# Nanobody substitutions against a RelE/ParE family toxin

Target, a type II toxin-antitoxin system RelE/ParE family toxin: MNQITFTRRALRDIKKLSLESQHRTELTIDALFDDVRAGDSLHGKWEGYWKLRAGDYRIIYLIKDESHVEIQYVRHRRKAYQRR

Starting nanobody (VHH): QVQLVESGGGLVQPGGSLRLSCAASRSIDEINNVGWYRQAPGKERESVASHLGLGFTKYADSVKGRFTISRDNAKNTVYLQMNSLKPEDTAVYYCTTYDSDTSSNSWGQGTQVTVSS

Computed backbone of the complex, before any changes:
Amino acid sequence: MNQITFTRRALRDIKKLSLESQHRTELTIDALFDDVRAGDSLHGKWEGYWKLRAGDYRIIYLIKDESHVEIQYVRHRRKAYQRR
Amino acid sequence: QVQLVESGGGLVQPGGSLRLSCAASRSIDEINNVGWYRQAPGKERESVASHLGLGFTKYADSVKGRFTISRDNAKNTVYLQMNSLKPEDTAVYYCTTYDSDTSSNSWGQGTQVTVSS
């Protein structure tokens, strides 16, 4: 099974969510254990990034290698692609 | 740098149990991913169990329902409870942590588990 890791930013973002949203995030990232490409690839200025959808939130991640995914941050869908 | 020392391996009969411990040289908190890997002679190292930050856990299919990873952050210790052991569980078991700031894993030296009739 693949390695899933978190940036410090991602951990802070998840901890700010309700417990229900944290649980939904856990269930959503579970697919990455089997498939680093389970999300959707992003394009344009986000080229190289990937996303998963967890309710109103987007989980933004990078594929570090074919067996390792790093969660970069989690943001509300309306803000997930903003610069800061 | 975190140094990791595994213990609790040994020789056990099929159907037996062992509890592995992994002592860390400094704090392992919710920001470090921890895990157990194993390597049998002549085989590639494989992931056995992961304990993500926030208390999330995941197991390899071959050990699901038999093995349980846990950690005690106050004691800087990671555990692997292994039940219903089989000969195919024979391997050296390694604990790991991941530091997102350095993008690197730390590994212990391993502990031998041998399951034989």
């Amino acid at each position: 099974m693949n390695q899933i890791t978190f940036t410090r930013r991602a951990l802070r973002d998840i901890k700010k969510l309700s417990l229900e949203s944290q649980h939904r995030t856990e269930l959503t990232i579970d697919a990455l254990f089997d498939d680093v490409r389970a999300g959707d690839s992003l394009h344009g200025k986000w080229e190289g990034y990937w996303k998963l959808r967890a309710g109103d939130y987007r989980i933004i991640y990078l594929i570090k290698d074919e067996s390792h995914v790093e969660i970069q941050y989690v943001r509300h869908r309306r803000k997930a692609y903003q610069r800061r | 740098q975190v140094q990791l020392v595994e213990s609790g391996g040994g020789l056990v009969q099929p159907g037996g149990s062992l509890r592995l411990s992994c002592a860390a040289s400094r704090s392992i908190d919710e920001i470090n991913n921890v895990g157990w890997y194993r390597q049998a002679p002549g085989k590639e190292r494989e992931s056995v169990a992961s304990h993500l930050g926030l208390g999330f856990t995941k197991y390899a299919d071959s050990v699901k329902g038999r093995f349980t990873i846990s950690r005690d952050n106050a004691k800087n210790t990671v555990y692997l409870q292994m039940n219903s052991l089989k000969p195919e569980d024979t391997a050296v078991y390694y604990c790991t942590t991941y530091d997102s700031d350095t993008s690197s894993n730390s590994w212990g030296q391993g502990t031998q588990v041998t399951v034989s009739s």

The target site combines strand residues (Q3 to F6, K64, H68, E70) with nonpolar helix residues (L11, I14, I29, F33) bordered by charges (R8, K15, E26, D30, D34). Every structure and binding outcome here is computed, not measured.

Numbering is sequential along each chain, not an antibody scheme. Substitutions are always in the binder, and each trial modifies the incumbent, the best design so far.

## Trial 1: I31L/F56L/Y98S

I31 (CDR1) touches target L11, F56 (CDR2) touches target E26 and I29, and Y98 (CDR3) meets target T5, H68 and E70. The prediction is a large regression from the starting design. No reliable pose emerges. Trimming two aromatic side chains may remove too much surface, but no substitution is isolated.

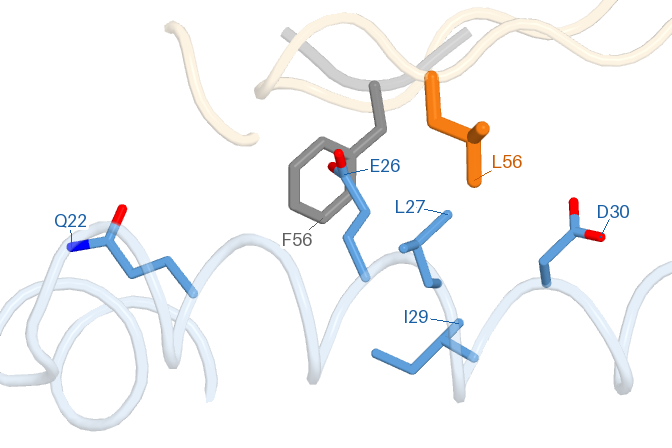
F56L near target E26, I29 and D30, with the old side chain gray, the new one orange and the target blue. In every panel, a dashed line is a polar contact in that particular model; only those that persist from model to model count as bonds in the text.

## Trial 2: I31V

I31 rests against target L11. The predicted effect on binding is neutral, and the incumbent stays. Valine keeps L11 and also touches target R8, so isoleucine's extra carbon seems dispensable.

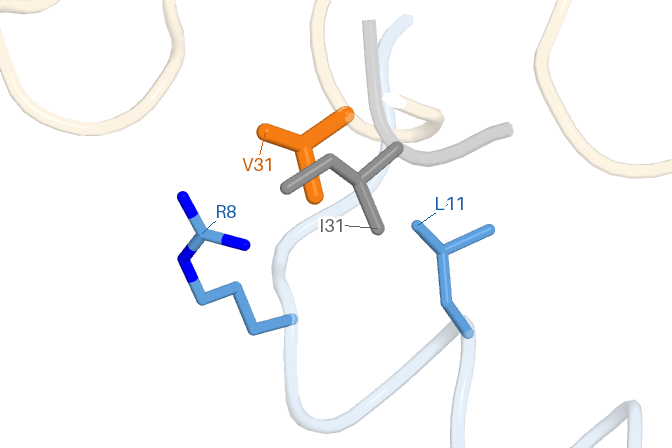
I31V beside target R8 and L11.

## Trial 3: I31L/L54F/T57G

I31 touches target L11. In CDR2, L54 contacts target L11, I14 and K15, and T57 grazes target E26. The variant is expected to fall short of the incumbent. L31 and G57 make no lasting contact, while F54 meets target F6, I14 and E26. Despite gains elsewhere, binder K58 loses its salt bridge to target D30, possibly because the bulkier ring reseats the loop.

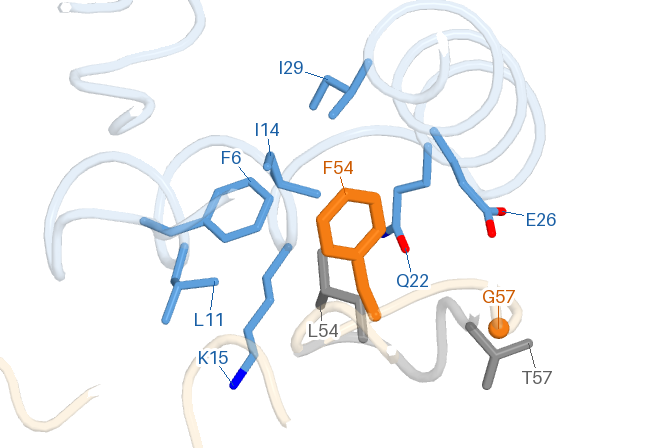
L54F and T57G near target F6, L11, I14 and E26.

## Trial 4: I31L/L52R/D101Y

I31 touches target L11, L52 (CDR2) lies against target I4, F6 and F33, and D101 (CDR3) pairs with target R8. The modelled binder holds the target far less firmly, with no dependable pose. Burying arginine in a nonpolar patch and removing a salt bridge are both plausible costs.

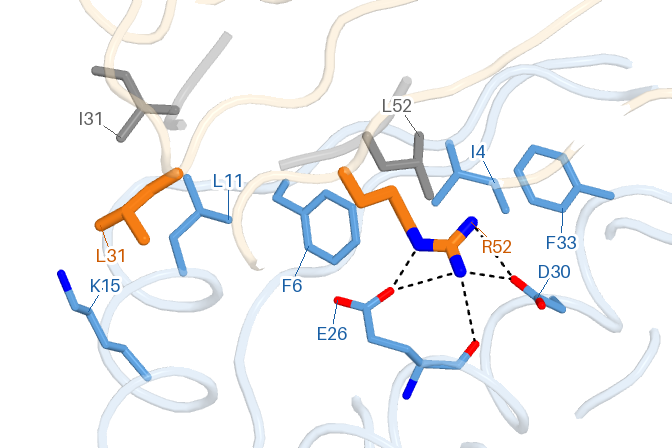
L52R and I31L near target I4, F6, L11 and F33.

## Trial 5: G53D

G53 (CDR2) only brushes target F6. In silico, affinity declines relative to the incumbent. D53 touches target L11, while binder L52 loses target I4 and F33. A carboxylate suits this greasy surface poorly, and the loop may need glycine's flexibility.

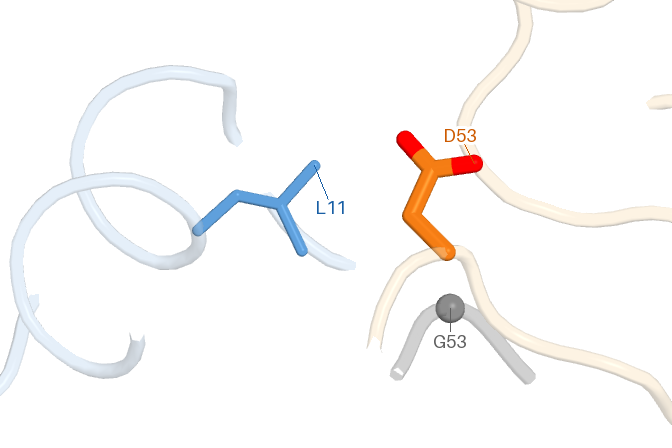
G53D beside target L11.

## Trial 6: N33D/L52E/F56V

N33 (CDR1) hydrogen-bonds to the target I4 backbone and touches target T5. L52 covers target I4, F6 and F33, and F56 meets target E26 and I29. The prediction is a large regression, with no trustworthy pose. Glutamate against nonpolar residues is one likely cause, though the other substitutions may contribute.

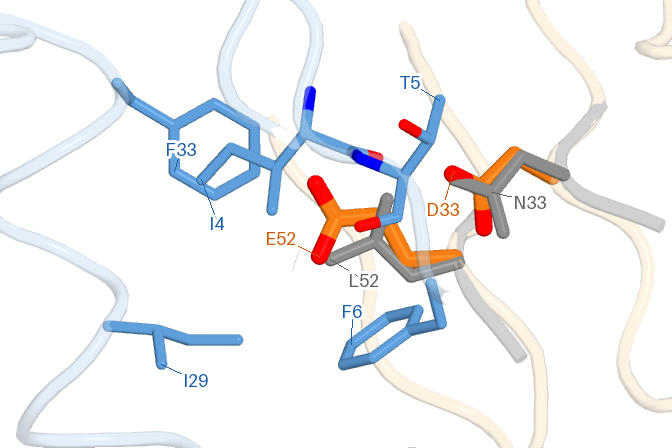
L52E and N33D, overlaid on the earlier design's pose, near target I4, T5, F6 and F33.

## Trial 7: S100T

S100 (CDR3) hydrogen-bonds to the target F6 backbone. The computed effect on binding is neutral, so serine stays. Threonine keeps the bond, suggesting that either small hydroxyl residue serves.

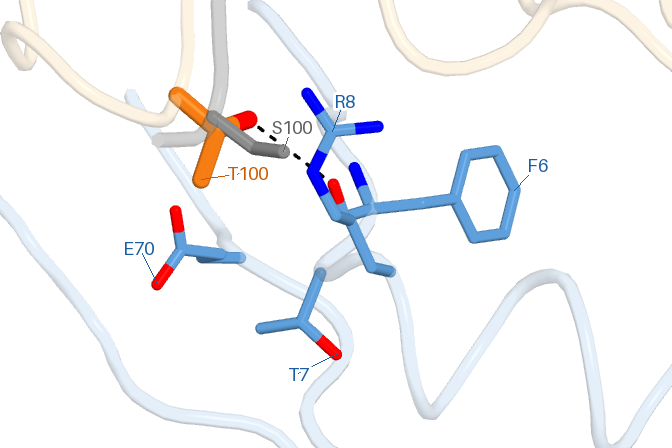
S100T near target F6, T7, R8 and E70.

## Trial 8: I31V/F56L/N105Q

I31 touches target L11, F56 touches target E26 and I29, and N105 (CDR3) hydrogen-bonds to target Q3. The variant is expected to surpass the incumbent and replaces it. V31 keeps L11, L56 keeps only E26, and Q105 keeps the bond to Q3. These contacts do not explain the gain. Since I31V alone is neutral, the other substitutions or the combination probably matter. F56L is evidently tolerable here, despite trial 1.

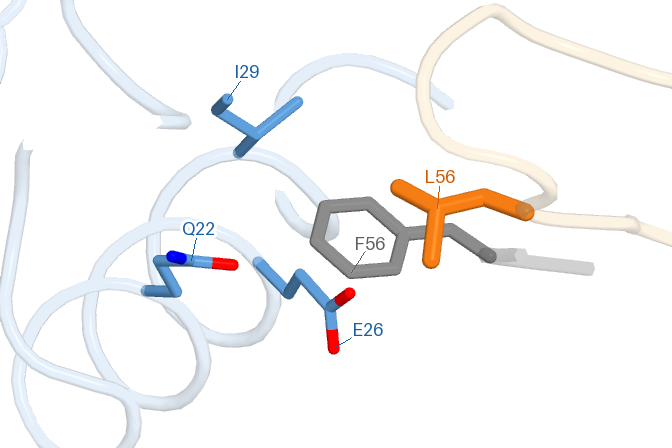
F56L beside target Q22, E26 and I29.

## Trial 9: D29S/E30G/V31I

In CDR1, D29 forms a salt bridge with target R8, E30 has no regular partner, and V31 touches target L11. The modelled binder holds the target less firmly. None of the new residues keeps a stable contact, and binder N32 now meets L11. Removing two acids near a basic helix, or loosening the loop with glycine, may shift CDR1.

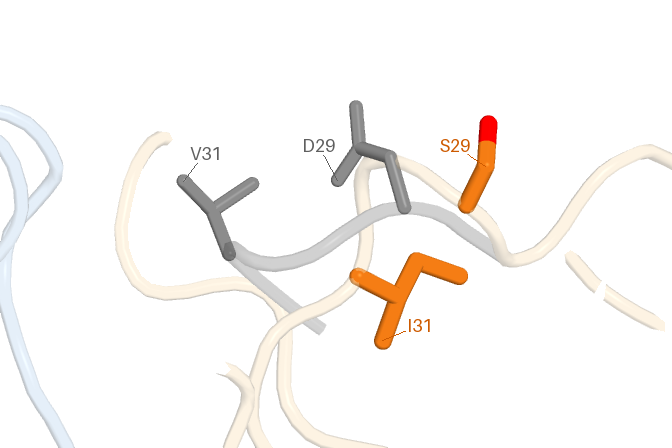
V31I and D29S, with the earlier binder overlaid on the new pose and no target residue near enough to draw.

## Trial 10: N33T

N33 bonds to the target I4 backbone and touches target T5. In silico, affinity improves, and N33T joins the incumbent. Threonine keeps the backbone bond but loses T5, and binder Y98 loses its hydrogen bond to target E70. The contacts offer no explanation, though a beta-branched residue may steady the local backbone.

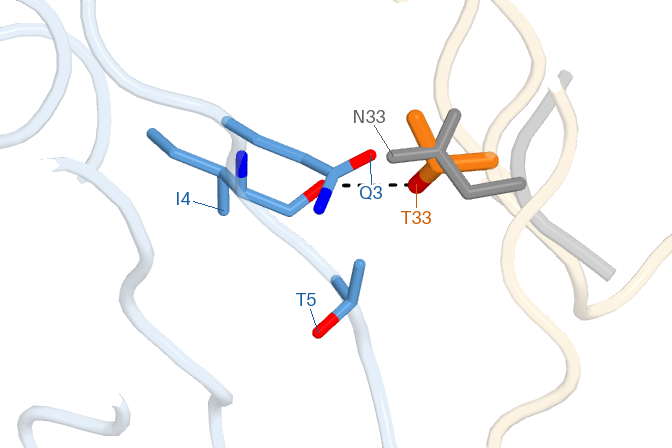
N33T beside target Q3, I4 and T5.

## Trial 11: D29Y/L52A/S103D

D29 pairs with target R8, L52 contacts target I4, F6 and F33, and S103 (CDR3) grazes target K64. The prediction is an improvement, and all three substitutions carry forward.

Y29 has no persistent contact, and A52 only skims I4 and F6. D103 forms a salt bridge with K64, though it sits near the like-charged target E70. Binder E30, V31 and L54 gain target L11, F6 and E26, respectively. The smaller residue at 52 may let its neighbors settle closer, but this trial cannot apportion credit.

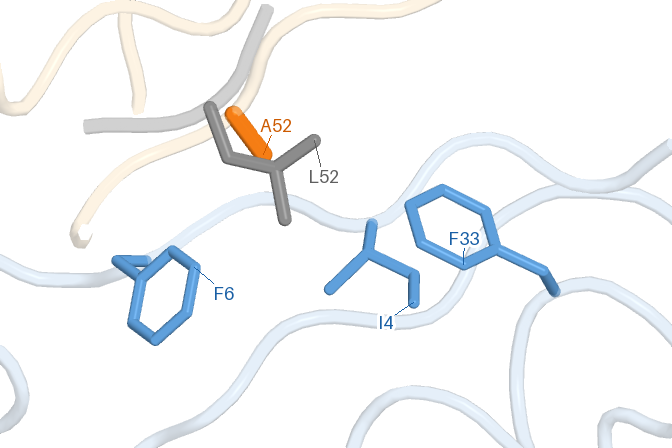
L52A facing target I4, F6 and F33.

## Trial 12: Y98Q/S100I/D101E

Y98 lies against target T5 and H68, S100 bonds to the target F6 backbone, and D101 pairs with target R8. The predicted effect on binding is strongly unfavorable. Q98 and E101 keep those partners, but I100 trades the backbone bond for contact with target E70, and binder Q105 loses target Q3. Lost hydrogen bonds along the strand are a plausible cause.

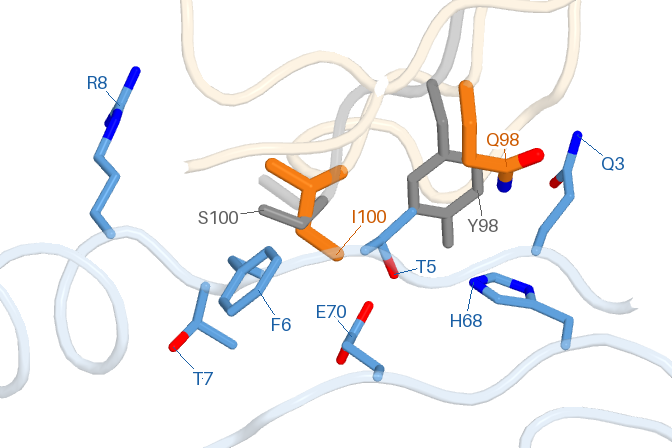
Y98Q and S100I near target T5, F6, H68 and E70.

## Trial 13: E30L

Binder E30 now touches target L11 and forms a salt bridge with target K15. The variant is expected to fall short of the incumbent. Leucine hardly reaches L11, and binder V31 and L54 both lose target F6. An acid near K15 may help position the neighboring nonpolar residues.

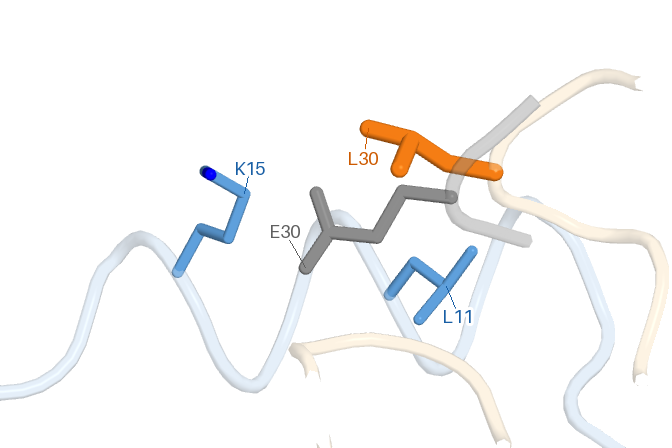
E30L beside target L11 and K15.

## Trial 14: E30Q/A52F/L54M

E30 meets target L11 and K15, A52 skims target I4 and F6, and L54 covers target F6, L11, I14 and E26. The modelled binder holds the target far less firmly. Q30 disengages and M54 loses E26. F52 contacts target I4, F6 and F33, but binder V31 and L56 lose F6. The ring may prop the interface open, although the lost charge could also matter.

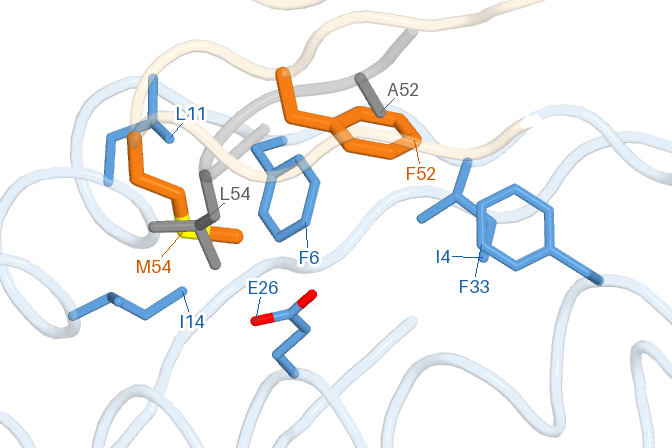
L54M and A52F near target I4, F6, L11, I14 and F33.

## Trial 15: L54E

L54 sits among target F6, L11, I14 and E26. In silico, affinity declines sharply. Glutamate finds no lasting partner, and binder E30 and V31 lose contacts too. A charge is probably costly to bury in this nonpolar patch, particularly beside the acidic E26.

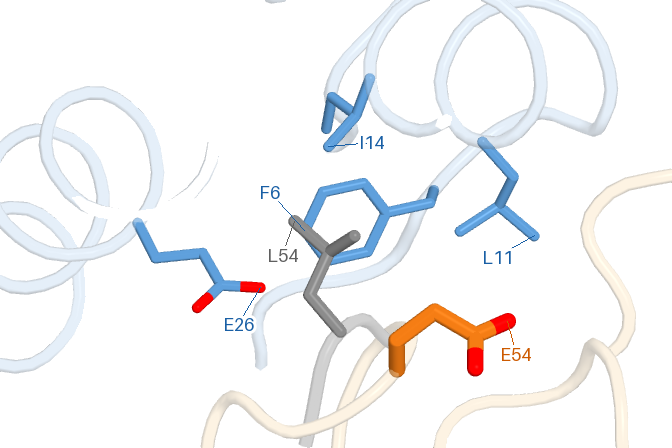
L54E near target F6, L11, I14 and E26.

## Trial 16: S50V/K58P/Q105S

S50 (CDR2) brushes target M1 and F33. K58 (CDR2) lies against both and forms salt bridges with target D30 and D34, while Q105 bonds to target Q3. The prediction is a large regression, without a credible pose. Proline removes the positive charge and may distort the backbone, making K58P the leading suspect, though it is not isolated.

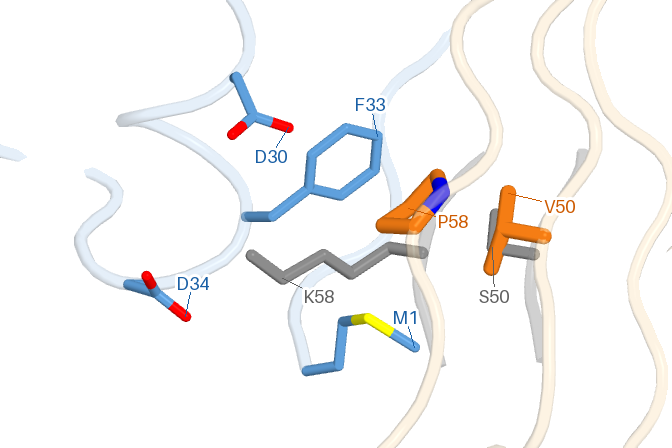
K58P and S50V near target M1, D30, F33 and D34.

## Trial 17: E30D/G53L/L56I

E30 meets target L11 and K15, G53 grazes target F6 and L11, and L56 now covers target F6, E26, I29 and F33. The computed effect on binding is strongly unfavorable. Binder D30 disengages, L53 touches L11, and I56 loses I29. Together with trial 5, this suggests that position 53 has little room for a side chain.

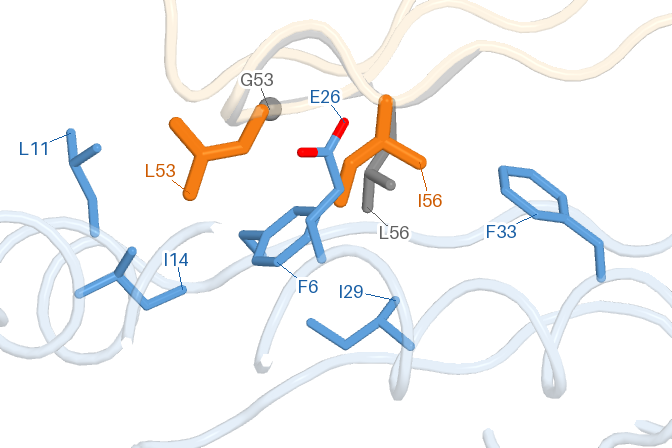
L56I and G53L near target F6, L11, E26, I29 and F33.

## Trial 18: A52L

A52 makes only glancing contact with target I4 and F6. The variant is expected to fall far short of the incumbent. Leucine regains target I4, F6 and F33, yet binder V31 and L56 lose F6, and binder L54 loses target E26. This single reversion shows that alanine matters in the current design, probably by letting the surrounding residues close in.

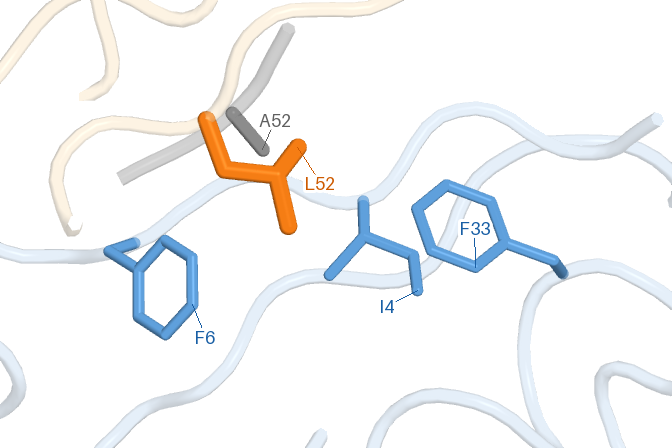
A52L facing target I4, F6 and F33.

## Trial 19: E30D/L56M/S100T

E30 meets target L11 and K15, L56 covers target F6, E26, I29 and F33, and S100 bonds to the target F6 backbone. The modelled binder holds the target about as firmly, so the incumbent stays. Binder D30 only brushes L11 and K15, M56 meets target E26, I29 and D30, and T100 adds a hydrogen bond to target E70. Gains and losses may cancel, but the K15 salt bridge does not appear essential.

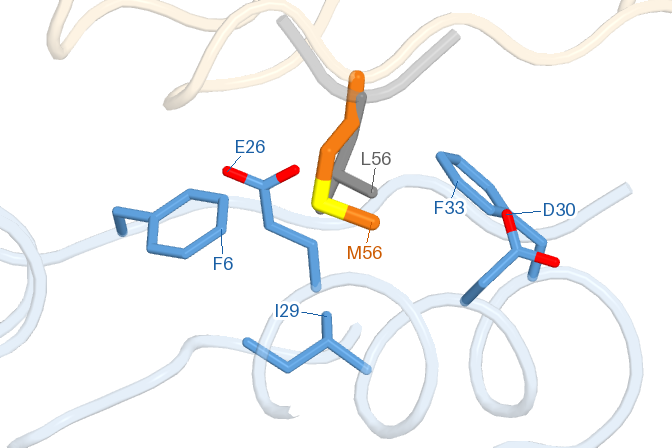
L56M near target F6, E26, I29, D30 and F33.

## The final design

The best design comes from trial 11 and carries D29Y/I31V/N33T/L52A/F56L/S103D/N105Q. It is predicted to bind far better than the start, with a confidently modelled interface.

Final sequence: QVQLVESGGGLVQPGGSLRLSCAASRSIYEVNTVGWYRQAPGKERESVASHAGLGLTKYADSVKGRFTISRDNAKNTVYLQMNSLKPEDTAVYYCTTYDSDTDSQSWGQGTQVTVSS

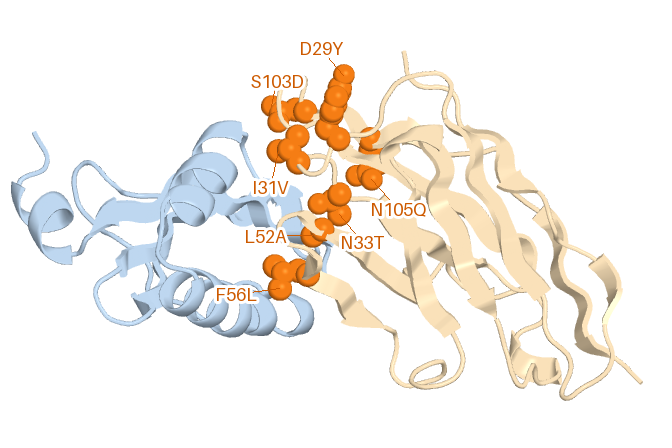
The final complex, with the target pale blue, the binder pale orange and side chains that differ from the start as orange spheres.

## What this target wants

The predictions favor moderate aliphatic side chains, binder V31, L54 and L56, gathered around target F6 and reaching target L11, I14, I29 and F33. Small residues, binder A52 and G53, appear to make room for that fit.

Along the target strands, the favored design uses binder T33 and S100 to hydrogen-bond to the I4 and F6 backbones, with threonine also tolerated at 100. Binder Q105 bonds to target Q3, and binder Y98 covers target T5 and H68. Complementary charges line the rim: binder K58 with target D30 and D34, E30 with target K15, D101 with target R8, and D103 with target K64. Most of these pairs are not tested singly.

The predictions disfavor charge at binder positions 52 to 54, bulk at 52 or 53, and loss of the acid at 30 or the hydroxyl at 100, though some of that evidence comes from combined substitutions. Above all, they disfavor a side chain that gains its own contacts at the expense of its neighbors' fit.